The starting design is a 116-residue nanobody against a bacterial BrnT family toxin. It sits across the toxin's strands and the edge of a helix, with all three CDRs taking part. Every structure and binding outcome described here comes from computational prediction, not from measurement.

Target sequence: MRIRWHEPKRQQVLSQRQIDVAQLDELFELPYIEDQRNDDPEQYRVIGFAGGRLVSFIIEYREDQFGDFVWVVTAWHATLQEQRAYEREVY

Starting design: QLQLVESGGGLVQAGGSMRLSCAASGSILVFPFGWHRQAPGKQRELVAAITGGFTEYDDSVKGRFTISRDNTKNTVYLQMNSLKVEDTAVYYCARRRPGSREYGYWGQGTQVTVSS

The predicted pose of the binder on its target:
Amino acid sequence: MRIRWHEPKRQQVLSQRQIDVAQLDELFELPYIEDQRNDDPEQYRVIGFAGGRLVSFIIEYREDQFGDFVWVVTAWHATLQEQRAYEREVY
Amino acid sequence: QLQLVESGGGLVQAGGSMRLSCAASGSILVFPFGWHRQAPGKQRELVAAITGGFTEYDDSVKGRFTISRDNTKNTVYLQMNSLKVEDTAVYYCARRRPGSREYGYWGQGTQVTVSS
């Protein structure tokens, strides 16, 4: 699976929130939940474990000449409400 | 390995109701999930999707169909009310491939026939 990001944004999120958006691939290998955050641009929130912590990512599903990839917009540690939603759906 | 088995289809009169079930074996159902249908001579189309408690519906079925999930039974349902002849199709449950908008893990399908 191909995951891409804006590198300056990755460094900002890493320094401000101690989350590396490159770790999104770990989330997709474990149970996660997804909802649509925005229609234009089409953005989704995915909530799951990455780097040993429950994280929320904003992503876009994109395509280029090599096929589909996931574009990571940003990430944050799951809020209490997001953690409850995850627990309700997974456990 | 994920296996999906649909059940609950059959013949029903217009205006009637029917509930389809999609049982998953192997992997957990917490990934994005959808019901699709394919009518004779038509392309397969997404009917309803469920992700993390959020649901989406095709406009043609809004207010009539309800998608739901029972994690204790590892099962996704499609409740179909006020059925119309144009709802006649083979109904498939499917899961999205991780990190994709494409549905990749398909059941065998169950026939729904709505008679007037």

Numbering is sequential along each chain and follows no antibody scheme. Residues belong to the binder unless marked as the target's. In CDR1, V30 rests against target P31 and V90, F31 against target Y32, and P32 against target Y32 and E34. In CDR2, T51 hydrogen-bonds to the backbone of target E34, the G53 backbone bonds to target E89, and F54 lies against target D35. Framework N71 bonds to the backbone of target E89. In CDR3, R96 pairs with target E34 and R101 with target E42, both also reaching target Y61, while E102 lies near target D68. Each design is built on and compared with the reference, the best design so far.

Carrying T51S, the binder is predicted to be about as strong as the reference. Serine keeps the hydroxyl and the hydrogen bond to the backbone of target E34, and it also nestles against that residue. Elsewhere, V30 gains contact with target Y32 and P98 with target F28, but these additions bring no clear advantage, and T51 stays.

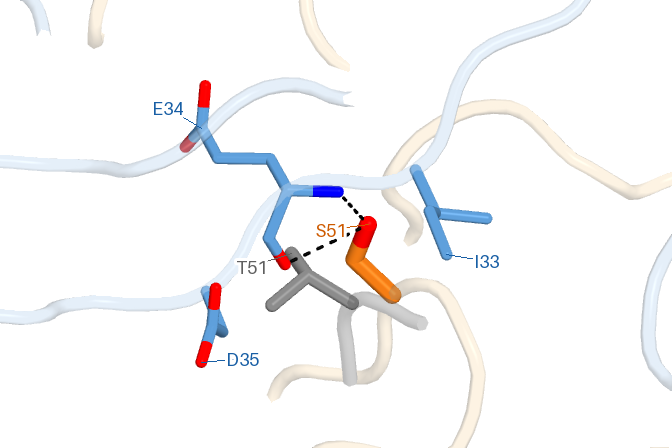
T51S beside target I33, E34 and D35, with the old side chain in gray, the new one in orange and target residues in blue. These views use one predicted model apiece and draw its polar contacts as dashes; only those that persist from model to model count as bonds in the text.

Against the target, F31L makes for an essentially unchanged binder in the prediction. Leucine takes over the contact with target Y32, suggesting that an aromatic ring is dispensable here. T51 loses its hydrogen bond to target E34, and the replacement is not kept.

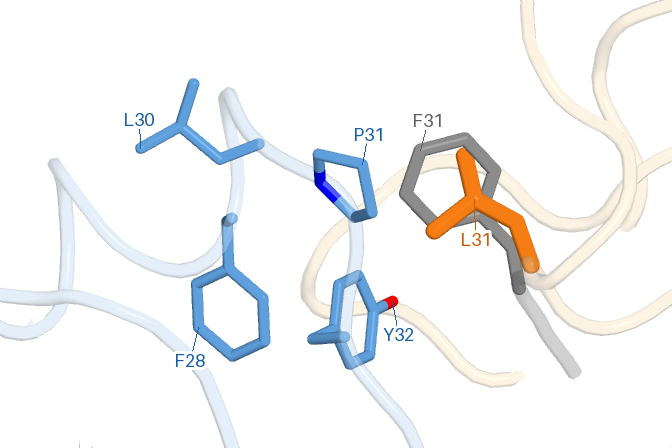
F31L with target F28, L30, P31 and Y32.

For predicted binding to the target, R96H is very harmful. In the reference, this CDR3 arginine forms a salt bridge with target E34 and a hydrogen bond with target Y61. Histidine is shorter and mostly uncharged, so it probably cannot do both jobs, and the design has no reliable placement on the target.

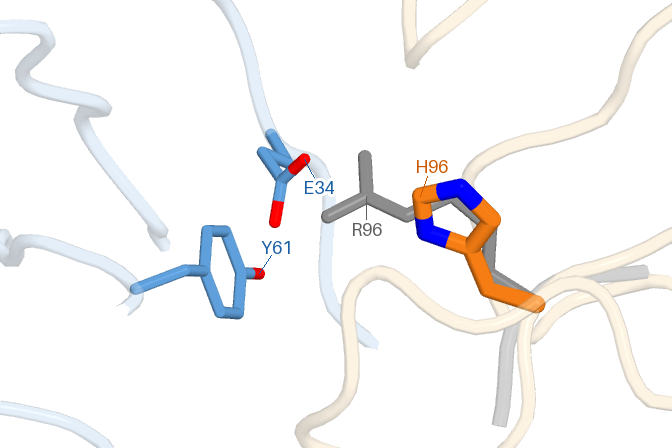
R96H with target E34 and Y61.

Carrying G99N, the binder is expected to be far weaker than the reference. G99 in CDR3 only brushes target M1, F28, Y32, Y61 and V70. The asparagine design has no dependable bound structure, but a polar side chain may be hard to fit against this largely hydrophobic patch.

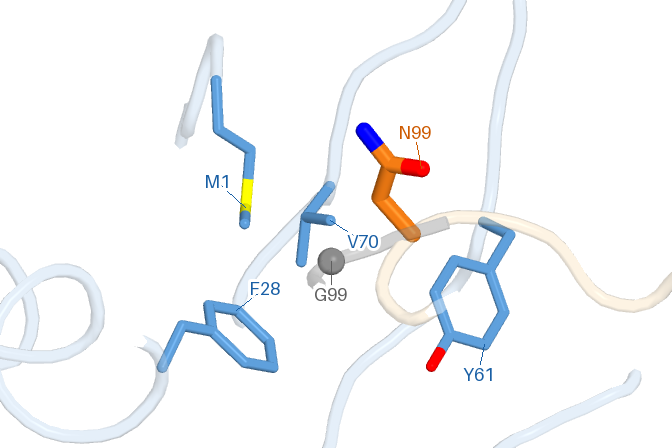
G99N with target M1, F28, Y61 and V70.

Against the target, R96Y makes for a much worse predicted binder. A well-defined complex, with arginine linking target E34 and Y61, gives way to an uncertain one. Tyrosine offers bulk and a hydroxyl but no positive charge, so, as with histidine, loss of the ion pair is a likely cause.

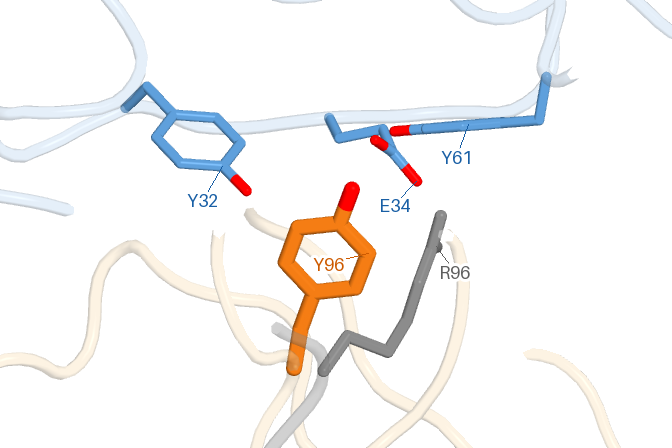
R96Y laid onto the earlier design's pose, with target Y32, E34 and Y61.

For computed binding, T51K is harmful. Threonine hydrogen-bonds to the backbone of target E34, whereas the lysine design cannot be placed with confidence. Although target E34 and D35 are acidic, the position appears to suit a short hydroxyl side chain better than a long cationic one.

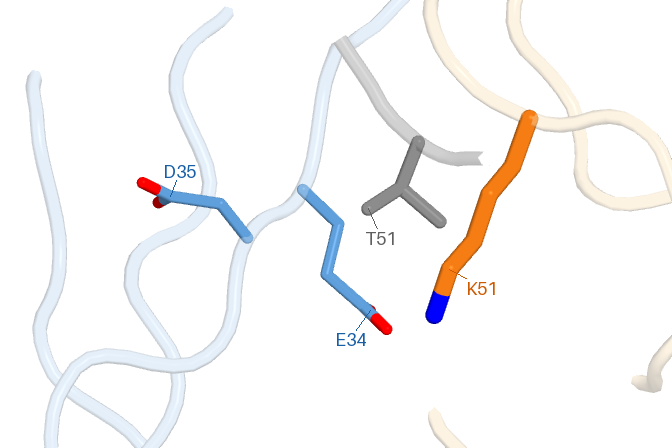
T51K with target E34 and D35.

Carrying G99S, the binder is predicted to be far weaker than the reference. Even this small addition near target F28 and Y61 leaves the binding mode unresolved. Taken with asparagine, it suggests that there is no room for a side chain, or that the loop needs a backbone conformation favored by glycine.

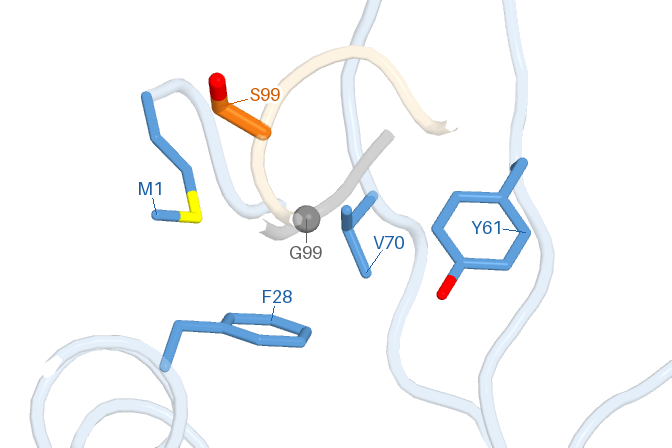
G99S laid onto the earlier design's pose, with target M1, F28, Y61 and V70.

Together, V30R and E56N make for a worse binder in the model. V30 has nonpolar contacts with target P31 and V90, while E56 in CDR2 only grazes target Q36, and neither new residue can be located reliably. A charge at the nonpolar site is a plausible cost, but this design does not separate the two replacements.

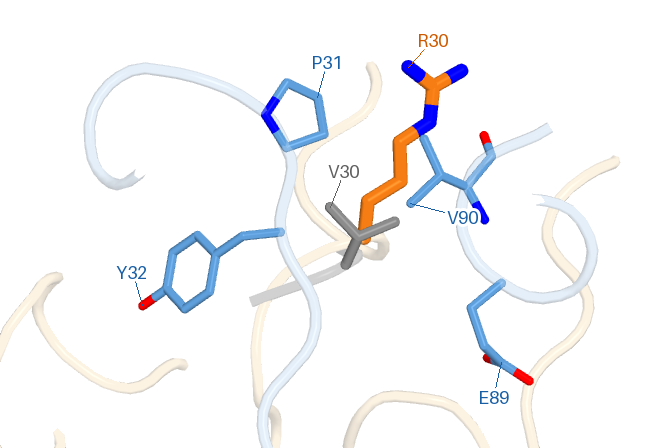
V30R with target P31, Y32, E89 and V90.

For predicted binding, P32F is detrimental. The compact proline fits against target Y32 and E34, and with phenylalanine the binder finds no settled orientation. The large ring may crowd this strand of the target.

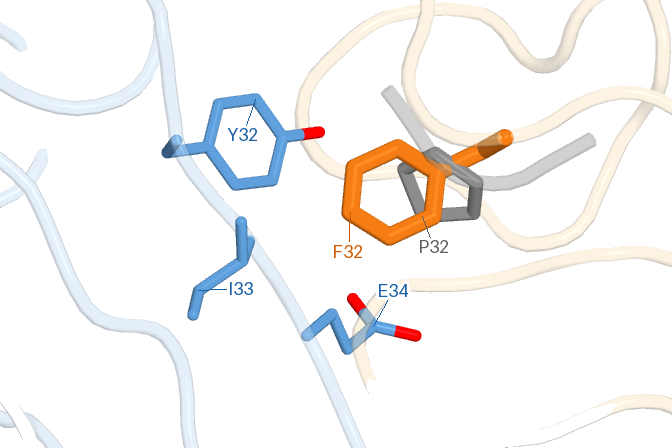
P32F with target Y32, I33 and E34.

Carrying E102I, the binder is expected to be little different from the reference. The replacement removes a negative charge near the similarly charged target D68, which isoleucine only skims, and T51 loses its hydrogen bond to target E34. Either the repulsion is minor or its relief is offset, and E102 stays.

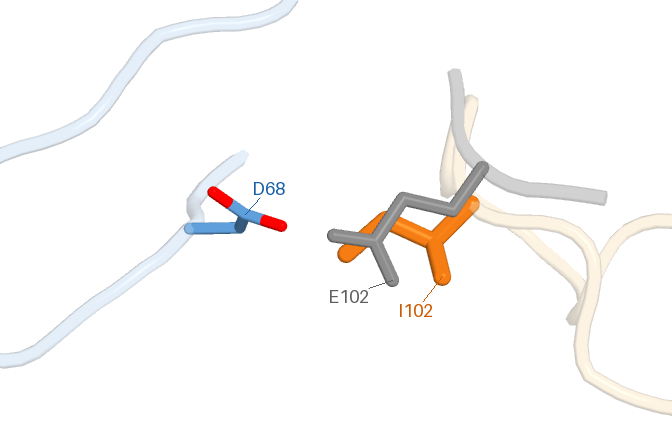
E102I with target D68.

Against the target, G52R and R96M make for a far worse computed binder. G52 in CDR2 lies lightly against target I33, E34 and E89, where arginine may not fit, and methionine cannot reproduce the salt bridge from R96 to target E34. No trustworthy complex emerges. The earlier replacements of R96 suggest that its loss could suffice, leaving the effect of G52R unknown.

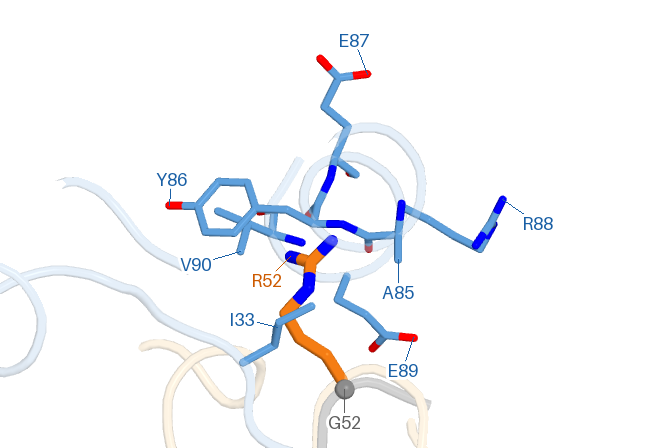
G52R laid onto the earlier design's pose, with target I33 and A85 through V90.

For modelled binding, E56Q is inconsequential. The glutamate's faint contact with target Q36 gives way to no persistent contact for glutamine, while P98 gains one with target F28. Position 56 appears peripheral, and the reference is unchanged.

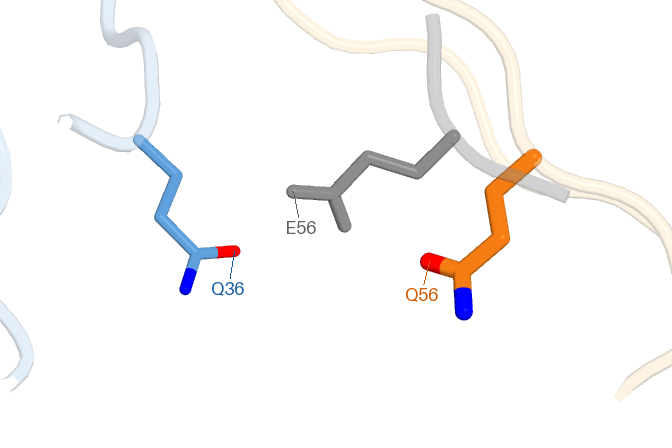
E56Q with target Q36.

Carrying G53K, the binder is predicted to be weaker than the reference. The glycine backbone hydrogen-bonds to target E89. Lysine could in principle pair with that glutamate, yet its design has no convincing bound arrangement. A long, flexible side chain may fit poorly at this point in CDR2 despite its complementary charge.

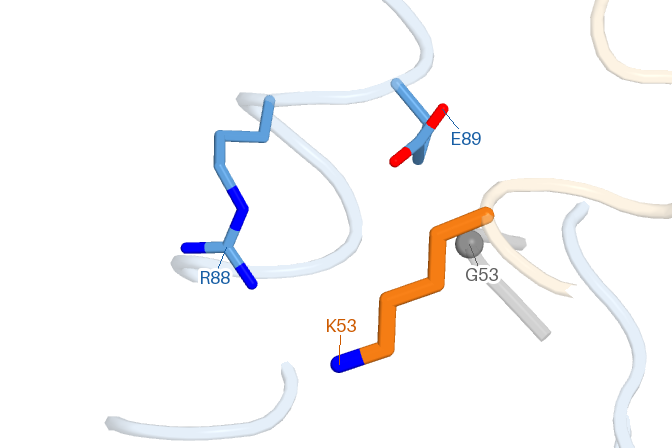
G53K with target R88 and E89.

In combination, F54L and S100K make for a much worse predicted binder. F54 lies against target D35, and S100 in CDR3 makes glancing contact with target Y61 and D68. The new complex is too uncertain to inspect, so the cost could come from losing the ring, adding the lysine or both.

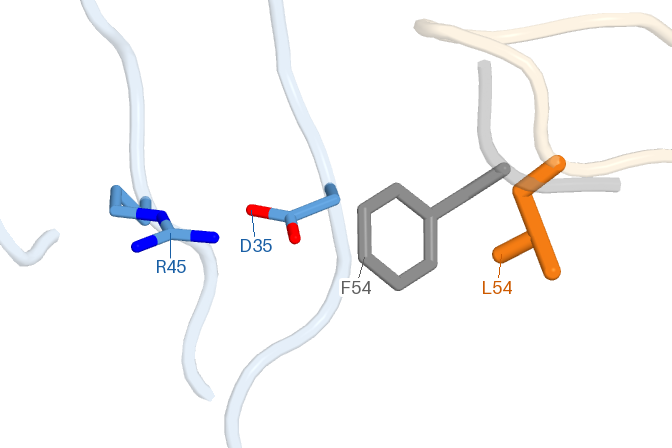
F54L with target D35 and R45.

For predicted binding to the target, F31L with P32N is beneficial, and this design becomes the reference. The contacts do not readily explain why. Where F31 and P32 sit firmly against target Y32, L31 and N32 only brush it, with L31 also lightly meeting target P31, I33, E89 and V90. P98 gains contact with target F28, and V30 loses contact with target V90. Since F31L alone changes little, P32N seems to contribute, though it may do so only alongside leucine.

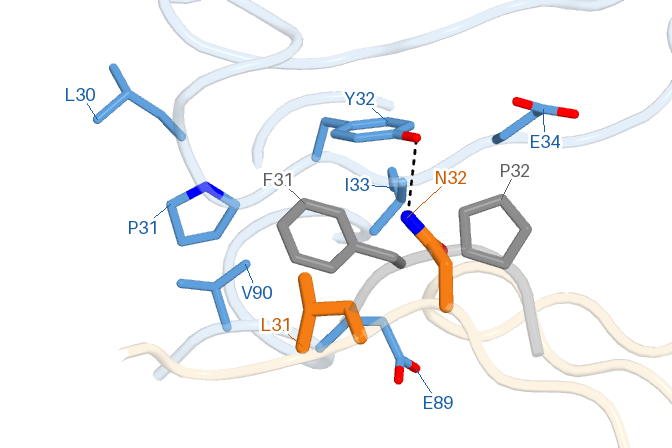
F31L and P32N with target L30 through E34, E89 and V90.

Carrying T51S on this background, the binder is expected to be stronger than the reference, and it becomes the new one. Here T51 has only marginal contact with target E34, whereas serine fits against that residue and hydrogen-bonds to its backbone. L31 also closes on target E89, and N32 gains a hydrogen bond to the backbone of target Y32. The same replacement makes little difference in the starting design, perhaps because threonine already supplies the bond there.

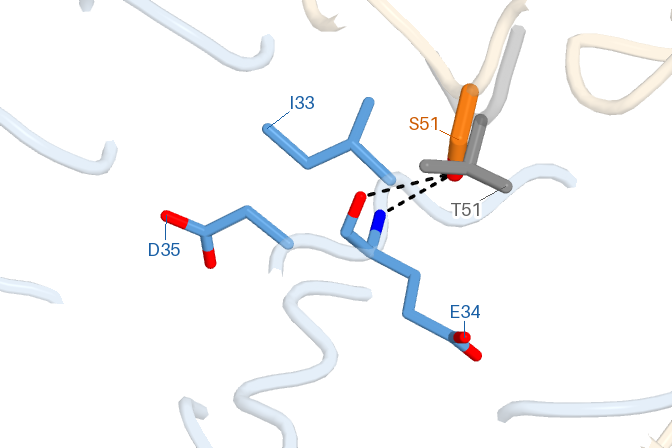
T51S with target I33, E34 and D35.

Against the target, S51H and R96Y make for a far worse binder in the prediction. Both original residues engage target E34, S51 at its backbone and R96 at its carboxylate, and without them the binding mode is undefined. R96Y is already very costly alone in the starting design, so the histidine's share cannot be judged.

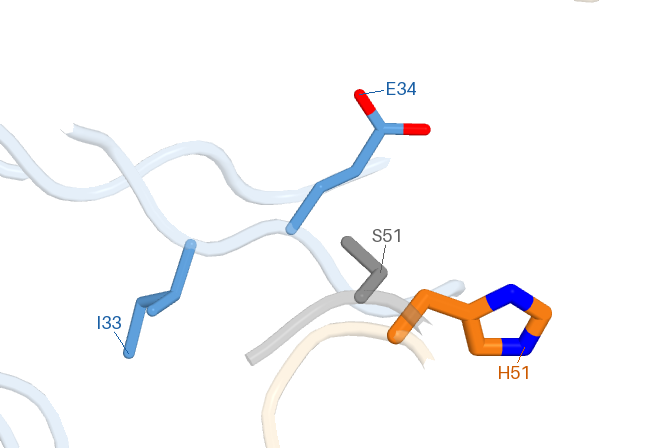
S51H with target I33 and E34.

For computed binding, F54H is harmful. Phenylalanine rests against target D35, but histidine holds no consistent contact. Packing also loosens between L31 and target E89, N32 and target Y32, and S51 and target E34. The larger, less polar phenyl ring may therefore help seat both CDR1 and CDR2.

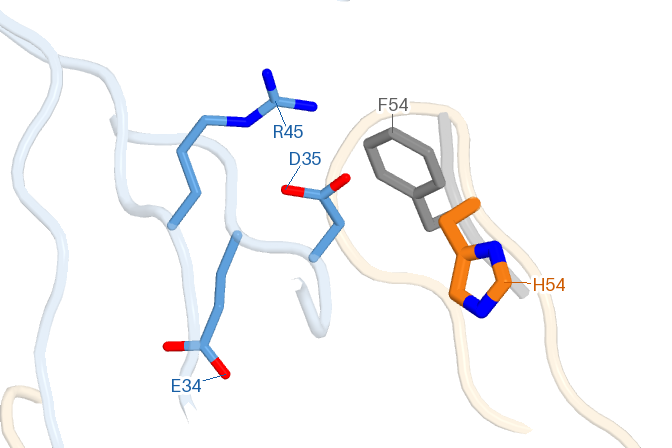
F54H with target E34, D35 and R45.

Carrying G53P, the binder is predicted to be stronger than the reference, and the replacement is kept. Proline gives up glycine's backbone hydrogen bond to target E89 and instead presses against target I33 and E89. L29 gains contact with target P31, and L31 shifts from target Y32 to target I33. Unlike lysine, the compact ring probably fills the space between the target's strand and helix while stiffening the loop.

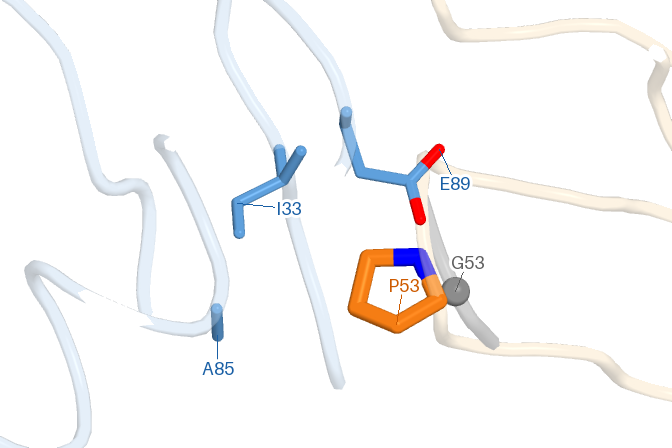
G53P with target I33, A85 and E89.

The best design overall carries F31L, P32N, T51S and G53P, and it is predicted to bind far better than the starting design.

Final design: QLQLVESGGGLVQAGGSMRLSCAASGSILVLNFGWHRQAPGKQRELVAAISGPFTEYDDSVKGRFTISRDNTKNTVYLQMNSLKVEDTAVYYCARRRPGSREYGYWGQGTQVTVSS

Its interface is modelled with confidence. Around the replaced positions, L29 meets target P31 and V90, F54 lies along target I33, E34 and D35, and P98 rests on target F28. R101 now joins R96 in pairing with target E34 and lies against target Y44 and Y61. From the framework, R69 forms a salt bridge with target E89, and N71 hydrogen-bonds to the backbone of target R88.

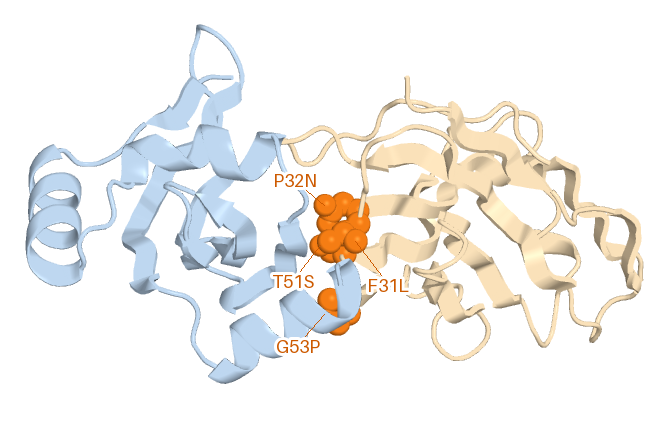
The final complex, with the target in pale blue, the binder in pale orange and side chains that differ from the start as orange spheres.

The predictions favor a binder that closely follows the target strand from Y32 to D35 and engages target E34 at both its side chain and its backbone. Arginines at 96 and 101 answer the charge, while serine at 51 and asparagine at 32 supply short polar side chains that bond to the strand's backbone. Around these bonds, the predictions favor nonpolar packing from leucines at 29 and 31, proline at 53 and phenylalanine at 54, with glycine retained at 99. They disfavor replacing R96, adding even a small polar side chain at 99, and placing phenylalanine at 32 or histidine at 54. They also disfavor lysine at 51 or 53, where a compact fit appears to count for more than matching the target's nearby negative charges.